The target is a PhoU domain-containing protein from Gammaproteobacteria: MVEFRHLGDRVSRMVNTALDCFARYDANSALEVAHDDVIVDSEYGSAMRSLITYMMEDPRVISRVLNLLWALRALERIGDHAKNVAEHVVYLVKGMDIRHEDLADVADQLAGSDKHKS

The starting design is a 65-residue minibinder: MAEQARSLKEALNDRYFDPVFAKVDSDDDNDEGFEELSELLEEFFGEFEEETEKLFEELEEAFRS

A model of the two together, with the target as the first chain:
């Protein structure tokens, strides 16, 4: 359960950060989510190996452990989706900044470091 | 959209993460707890996927893409 708790905490942070990316348009938040996903993959693998060992030690727990394995898999899938959400949000928002602005605004933005009088 | 994303975040925490962590923190590996965790997280994934799909659709409409 300690490994599940740590994984749950990390996935919770990923979900919250991905949705904050929507709310704040923060590309740095997407980087954090992607970083956490790598850690989730590692911790998921470690938890899976521990549970397999547990079943080998006591076959009477197999049904119980299968439920926990499915919970871990759901957590990993939630984390993976949070990563995809964060990446997709950032991609769309940056595309919005370019595609939906007026052509004059886009041209001005590209030339925005020019020294204008005003 | 920012409000919708924040509302979804709060709803997912209240409905799923808080109960999940309460079960994990209340102790120990009992069979009933593991089955309930799996069911909660499957519901969570479904709602998370569905609601984020709605958010993306709304965002894309705002972009006129």
């Amino acid at each position: 359960m300690v490994e599940f708790r740590h994984l749950g905490d990390r996935v919770s942070r990923m979900v919250n950060t991905a949705l904050d990316c929507f709310a704040r348009y923060d590309a740095n938040s997407a980087l954090e989510v992607a970083h956490d996903d790598v850690i989730v993959d590692s911790e998921y693998g470690s938890a899976m190996r521990s549970l397999i060992t547990y079943m080998m030690e006591d076959p009477r727990v197999i049904s119980r452990v299968l439920n926990l394995l499915w919970a871990l898999r759901a957590l990993e899938r939630i984390g993976d989706h949070a990563k995809n959400v964060a990446e997709h949000v950032v991609y769309l928002v940056k595309g919005m900044d370019i595609r939906h602005e007026d052509l004059a605004d886009v041209a001005d933005q590209l030339a925005g470091s020019d020294k204008h009088k005003s | 959209m920012a409000e919708q994303a924040r509302s979804l975040k709060e709803a997912l925490n209240d409905r799923y993460f808080d109960p999940v962590f309460a079960k994990v923190d209340s102790d120990d590996d009992n069979d009933e707890g593991f089955e309930e965790l799996s069911e909660l997280l499957e519901e969570f994934f479904g709602e998370f996927e569905e609601e984020t799909e709605k958010l993306f659709e709304e965002l894309e409409e705002a972009f006129r893409s």

The binder's two helices lie across a mostly helical site. The target offers hydrophobic side chains, including F4, V15, L19, F22, L75, I78 and V85, alongside polar and charged ones such as R5, N16, D20, R64 and H81. All structures and binding outcomes here are computed, and none is measured.

## Positions 24 and 44

What does V24I+F44N do, given that binder V24 touches target M1, F4 and R5, and binder F44 covers target V15 and I78?

Computed binding drops sharply, and the starting design stays. The variant cannot be placed reliably on the target. A small polar asparagine may suit the hydrophobic patch poorly, but either swap could be responsible.

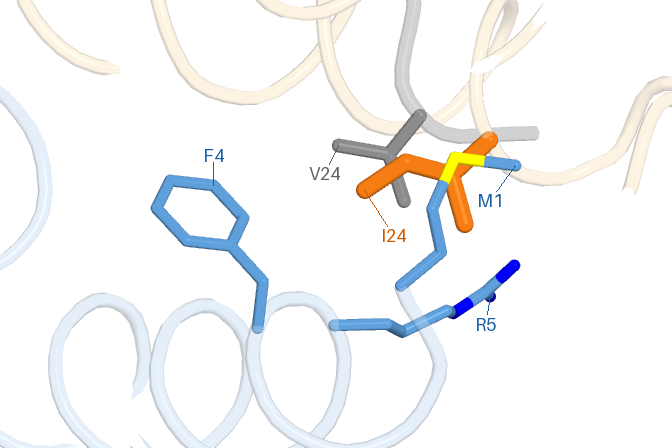
V24I beside target M1, F4 and R5, with the old side chain gray, the new one orange and target residues blue. Each close-up shows one of several predicted models, with close polar atoms joined by dashes; the text goes by what most predictions agree on, which may be fewer bonds.

## Positions 21 and 49

Binder F21 lies over target R5, G8, D9 and S12, while binder E49 meets target H81. How does F21H+E49N fare?

It is a far poorer predicted binder and is dropped. With no trustworthy structure, the reason is a guess: the target's glycine leaves room for a flat, nonpolar ring, and histidine may be too polar a substitute.

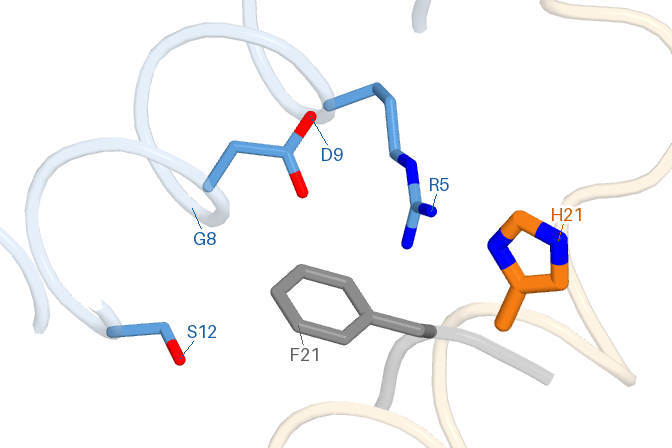
F21H, overlaid on the earlier design's pose, with target R5, G8, D9 and S12.

## Positions 45 and 59

What about F45Y+L59A? Binder F45 rests against target R77, I78 and H81, and binder L59 against target F22 and L92.

Predicted affinity increases, making this the best design so far. Y45 keeps target R77 and I78, and A59 keeps only target F22. Fewer contacts do not explain a gain, though tyrosine's hydroxyl may suit the polar surroundings of the arginine.

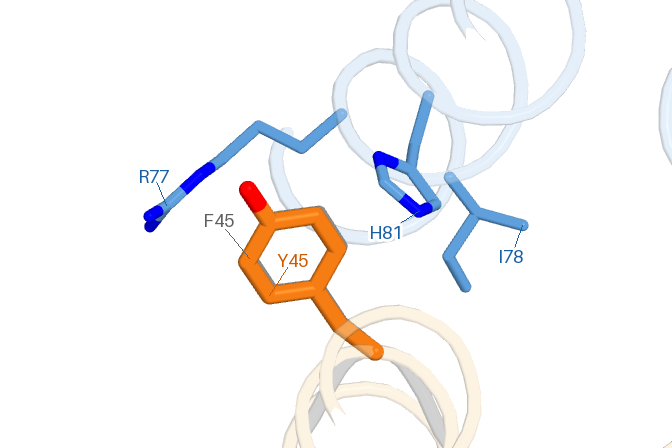
F45Y with target R77, I78 and H81.

## Positions 17 and 31

Binder F17 contacts target V11, S12 and V15, and binder D31 sits against target R64. What happens when F17W+D31E enlarges both?

The pair is predicted to stabilize the complex and is carried forward. W17 trades target V15 for L75, while E31 adds target S63. Longer reach may help at either position, and the credit cannot be divided.

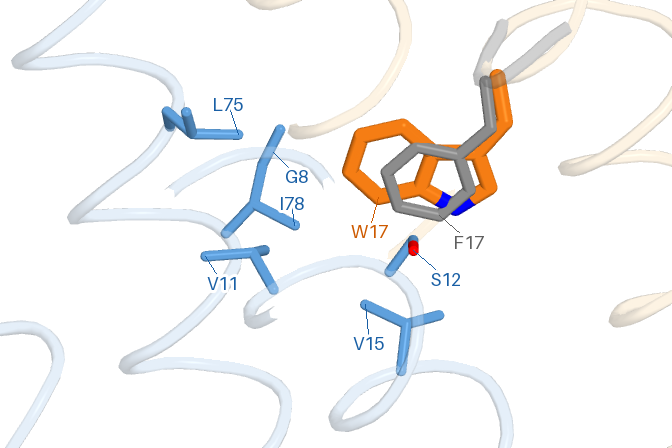
F17W among target G8, V11, S12, V15, L75 and I78.

## Positions 5 and 41

How does the site take the aromatic rings of A5F+L41W? Binder A5 currently touches target A23, and binder L41 sits among target F4, A71 and I78.

Predicted affinity decreases steeply, so neither is kept. F5 adds target L19 and F22, and W41 exchanges target I78 for L75. Binder W17 gains a hydrogen bond, but binder A2, K9 and F21 lose contacts, suggesting that the bulk shifts the helices.

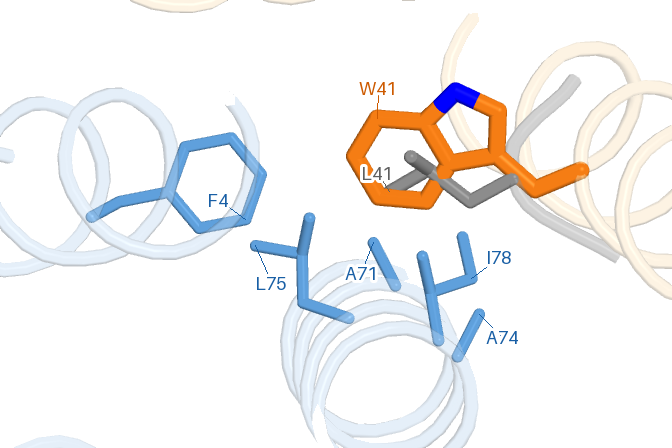
L41W among target F4, A71, A74, L75 and I78.

## Positions 35 and 42

Binder E35 only grazes target N67, as binder E42 does target A74. What follows from E35D+E42R, which shortens one and reverses the other's charge?

Computed binding is essentially unchanged, and the swaps are left behind. Binder E31 gains a backbone hydrogen bond to target N67, but both new side chains remain marginal, which probably explains the indifference.

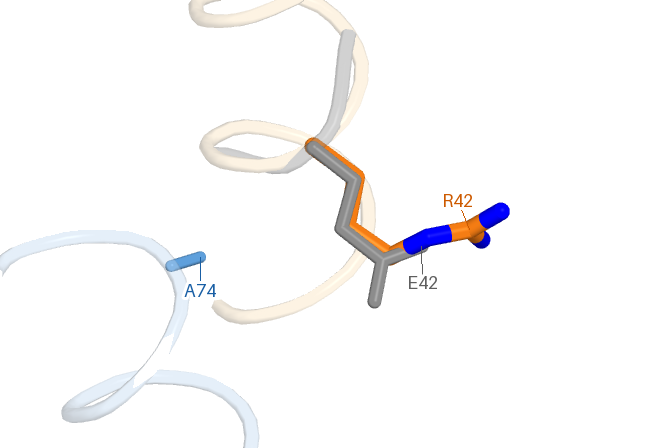
E42R near target A74.

## Positions 1 and 55

Binder M1 and L55 both lean on target F22. Does M1I+L55V help or hurt?

The design is a poorer predicted binder and is set aside. Both new residues still touch that ring, so the contacts offer no clear explanation. Side chains that branch near the backbone may wrap it less well, and valine is less suited to a helix than leucine.

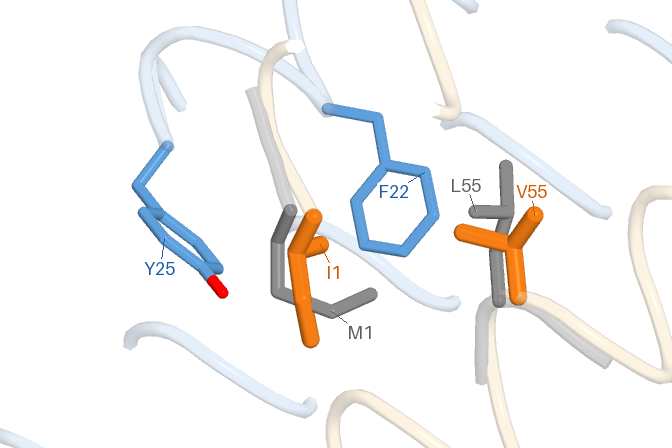
M1I and L55V with target F22 and Y25.

## Positions 1 and 56

Where does M1Y+F56V lead? Binder M1 touches target F22, and binder F56 spans target F22, V85 and H88.

Computed binding goes down, and the pair is dropped. Y1 retains its contact, but V56 no longer reaches target V85, which binder F48 also loses. Valine plausibly leaves this patch underfilled, although the tyrosine may contribute.

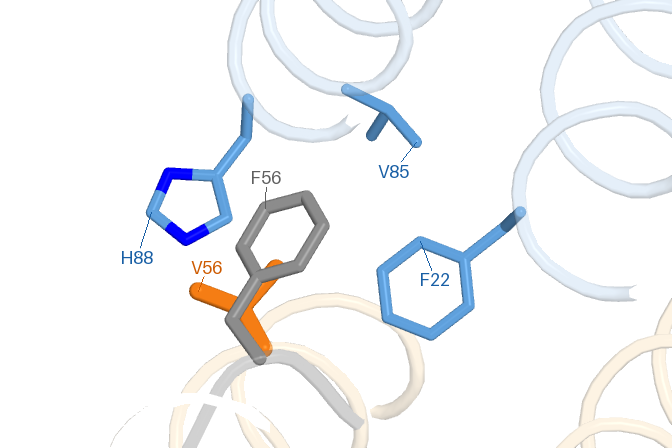
F56V with target F22, V85 and H88.

## Positions 24, 34 and 49

Binder V24 meets target M1, F4 and R5; binder F34 meets target M1, R64, N67 and L68; and binder E49 meets target H81. What is the net effect of V24L+F34L+E49K?

Predicted affinity holds about level, so the best design so far stays. L24 loses target M1, L34 loses target N67, and K49 still touches target H81. The leucines may preserve enough hydrophobic packing, or opposing effects may cancel.

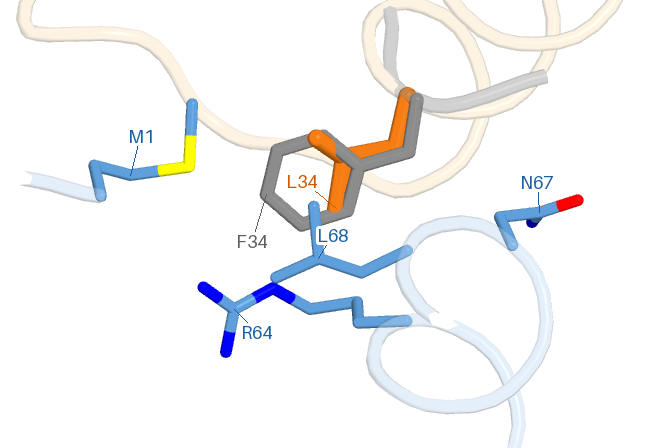
F34L with target M1, R64, N67 and L68.

## Positions 6, 9, 31 and 41

What should we expect from R6L+K9E+E31R+L41F? Binder R6 skims target A23, and binder K9 touches target N16 and L19 and forms a salt bridge with D20. Binder E31 lies against target S63 and R64, and binder L41 against target F4, A71 and I78.

The swaps are predicted to destabilize the complex greatly and are discarded. No dependable arrangement emerges. Repulsion is a plausible cause, since E9 would face target D20 and R31 would face target R64, though F41 could also crowd its neighbors.

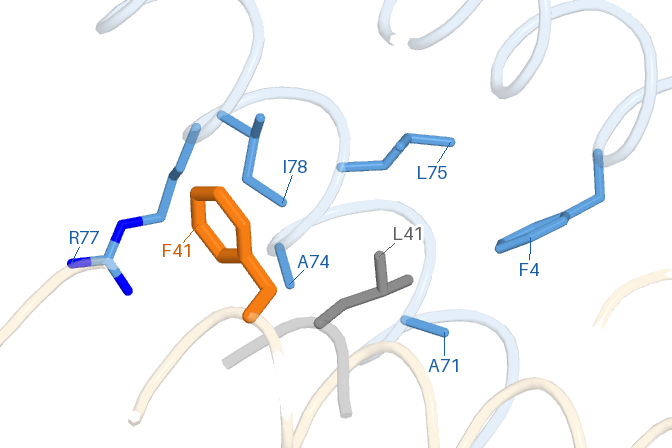
L41F, overlaid on the earlier design's pose, with target F4, A71, A74, L75, R77 and I78.

## Positions 31, 55, 60 and 62

Binder E31 contacts target S63 and R64, and binder L55 target F22. Binder E60 brushes target H88, Y91 and L92, while binder A62 has no lasting partner. How does E31V+L55V+E60Y+A62S compare?

Predicted affinity decreases, and nothing is kept. V31 retains only target R64, V55 stays on target F22, and neither Y60 nor S62 settles against the target. Binder D29 loses its backbone hydrogen bond to target R64. Removing the acid beside that arginine may hurt, as may the recurring L55V.

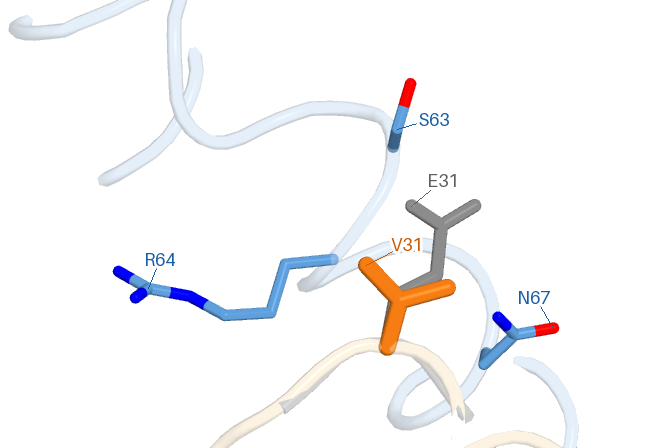
E31V with target S63, R64 and N67.

## Positions 9, 17 and 34

What comes of K9F+W17F+F34I? Binder K9 pairs with target D20, binder W17 touches target V11, S12 and L75, and binder F34 touches target M1, R64, N67 and L68.

The result is a poorer predicted binder, which is not retained. F9 lies on target V15, N16 and L19 without the salt bridge, F17 returns from target L75 to V15, and I34 loses target M1. The hydrogen bond from binder N13 to target N16 also disappears, so lost polar interactions may contribute.

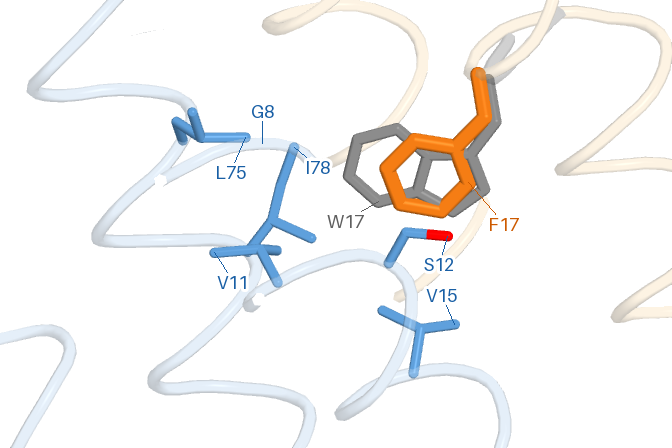
W17F among target G8, V11, S12, V15, L75 and I78.

## Positions 31 and 37

With binder E31 beside target S63 and R64, and binder L37 on target F4 and A71, which way does E31S+L37R go?

Computed binding falls, and the earlier residues stay. S31 forms hydrogen bonds to target N67, but R37 loses target A71, and binder D29 and F34 lose interactions with target R64. The new bonds may not repay removing an acid near that arginine and putting a charge on a hydrophobic surface.

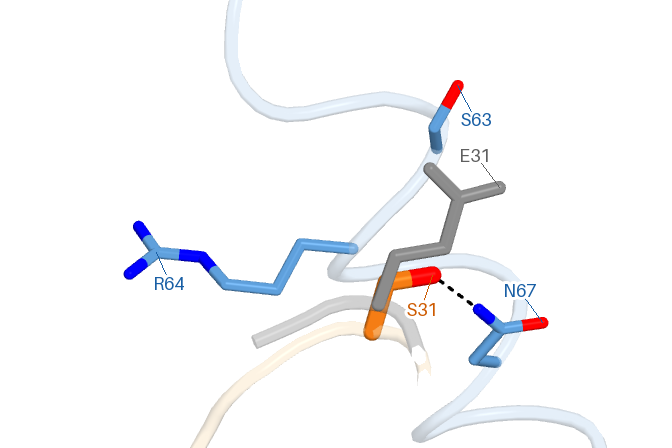
E31S with target S63, R64 and N67.

## Positions 8 and 31

And L8Y+E31T? Binder L8 rests on target L19, and binder E31 on target S63 and R64.

This pair is predicted to destabilize the complex and is dropped. Y8 keeps target L19, whereas T31 only grazes target S63, R64 and N67. Binder N13 loses its hydrogen bond to target N16. Threonine may lack the reach or charge needed, and tyrosine may disturb the first helix.

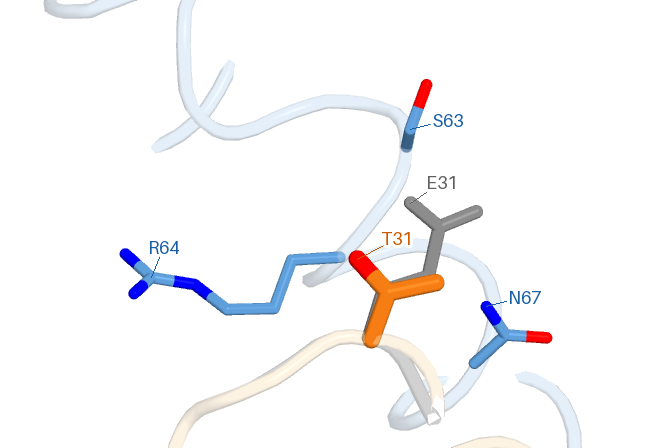
E31T with target S63, R64 and N67.

## Positions 5, 24, 34 and 35

What happens when the two leucines return in A5V+V24L+F34L+E35A? Binder A5 touches target A23, and binder E35 skims target N67. Binder V24 still meets target M1, F4 and R5, and binder F34 target M1, R64, N67 and L68.

Computed binding goes up, and all four swaps enter the best design so far. V5 adds target L19 and F22, L24 keeps target F4 and R5, L34 keeps target M1 and R64, and A35 remains peripheral. Since the leucines gave no net gain alongside E49K, valine's wider contact is an attractive explanation, but no design isolates it.

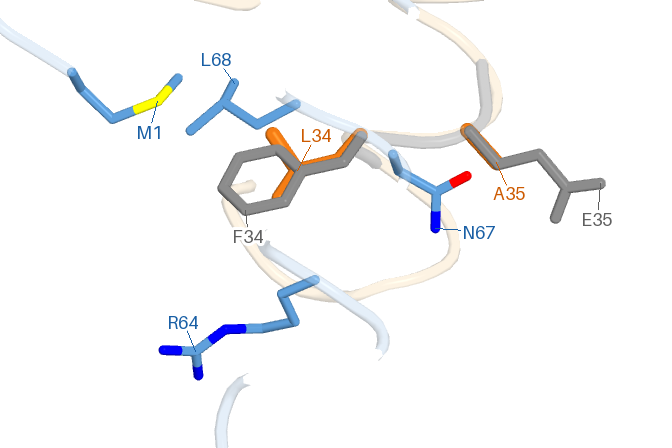
F34L and E35A with target M1, R64, N67 and L68.

## Positions 13 and 45

Binder N13 forms a hydrogen bond to target N16, and binder Y45 lies against target R77 and I78. How does N13L+Y45L perform?

Predicted affinity decreases by a wide margin, so both are rejected. The leucines touch the same partners, but L13's side chain cannot form the hydrogen bond, and L45 offers the arginine no aromatic face. Either loss could matter.

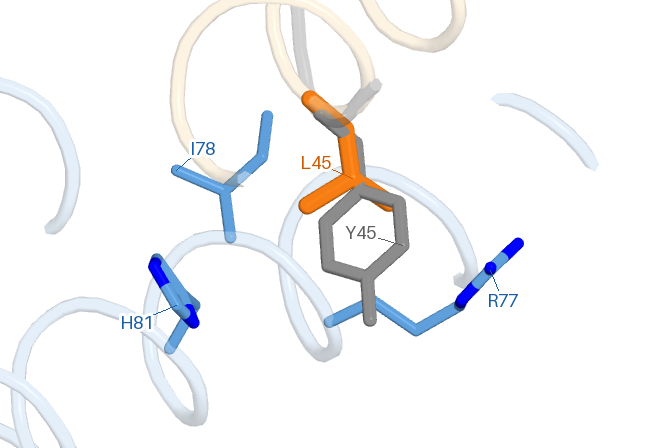
Y45L with target R77, I78 and H81.

## Positions 30, 44 and 63

What does N30S+F44Q+F63Q bring? Binder N30 brushes target R64, and binder F44 covers target V15 and I78. Binder F63 touches target M96 and R99, with a backbone hydrogen bond to the latter.

The design is a better predicted binder, and the swaps are kept. S30 stays marginal, Q44 retains target I78, and Q63 keeps target M96 while hydrogen bonding to the backbone of target L92. Binder L8 also regains target L19. The new bond may help, though its share is unknown. Position 44 evidently tolerates a polar residue here, so polarity alone seems unlikely to explain V24I+F44N; glutamine is longer than asparagine and better suited to a helix.

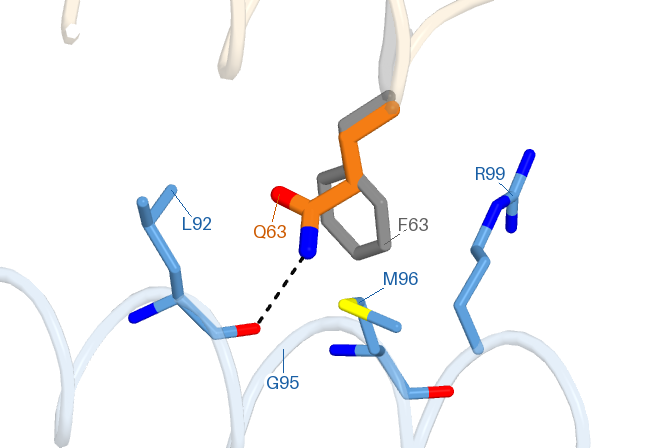
F63Q with target L92, G95, M96 and R99.

## What the predictions favor

That last design is the best overall and a far better predicted binder than the start. It carries A5V+F17W+V24L+N30S+D31E+F34L+E35A+F44Q+F45Y+L59A+F63Q.

Its sequence is: MAEQVRSLKEALNDRYWDPVFAKLDSDDDSEEGLAELSELLEEQYGEFEEETEKLFEEAEEAQRS

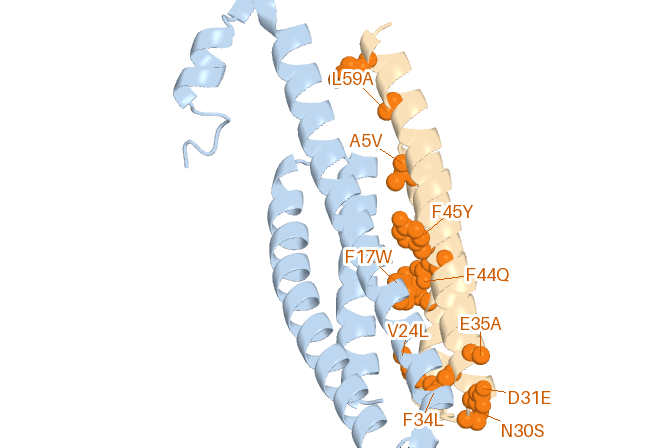
The final complex, with the target pale blue, the binder pale orange and side chains that differ from the start as orange spheres.

Because every design combines swaps, preferences at single positions are inferences. The predictions favor a hydrophobic strip, with binder L37 and L41 on target F4 and A71, binder F48 amid target V15, L19 and I78, and binder L55 and F56 on target F22. Aromatic rings appear to suit binder positions 17, 21, 45 and 56, while modest aliphatic side chains serve at 5, 24 and 34.

Around that strip they favor matched polar partners: binder K9 with target D20, binder N13 with target N16, binder D25 with target R5, binder T52 with target H81, and acids at binder 29 and 31 near target R64. Glutamine fits at binder 44 and 63, and positions 35 and 42 seem permissive. The predictions argue against putting like charges face to face, removing those polar partners, shortening binder 55 or 56 to valine, adding charge at 37, or placing a bulky ring at 41.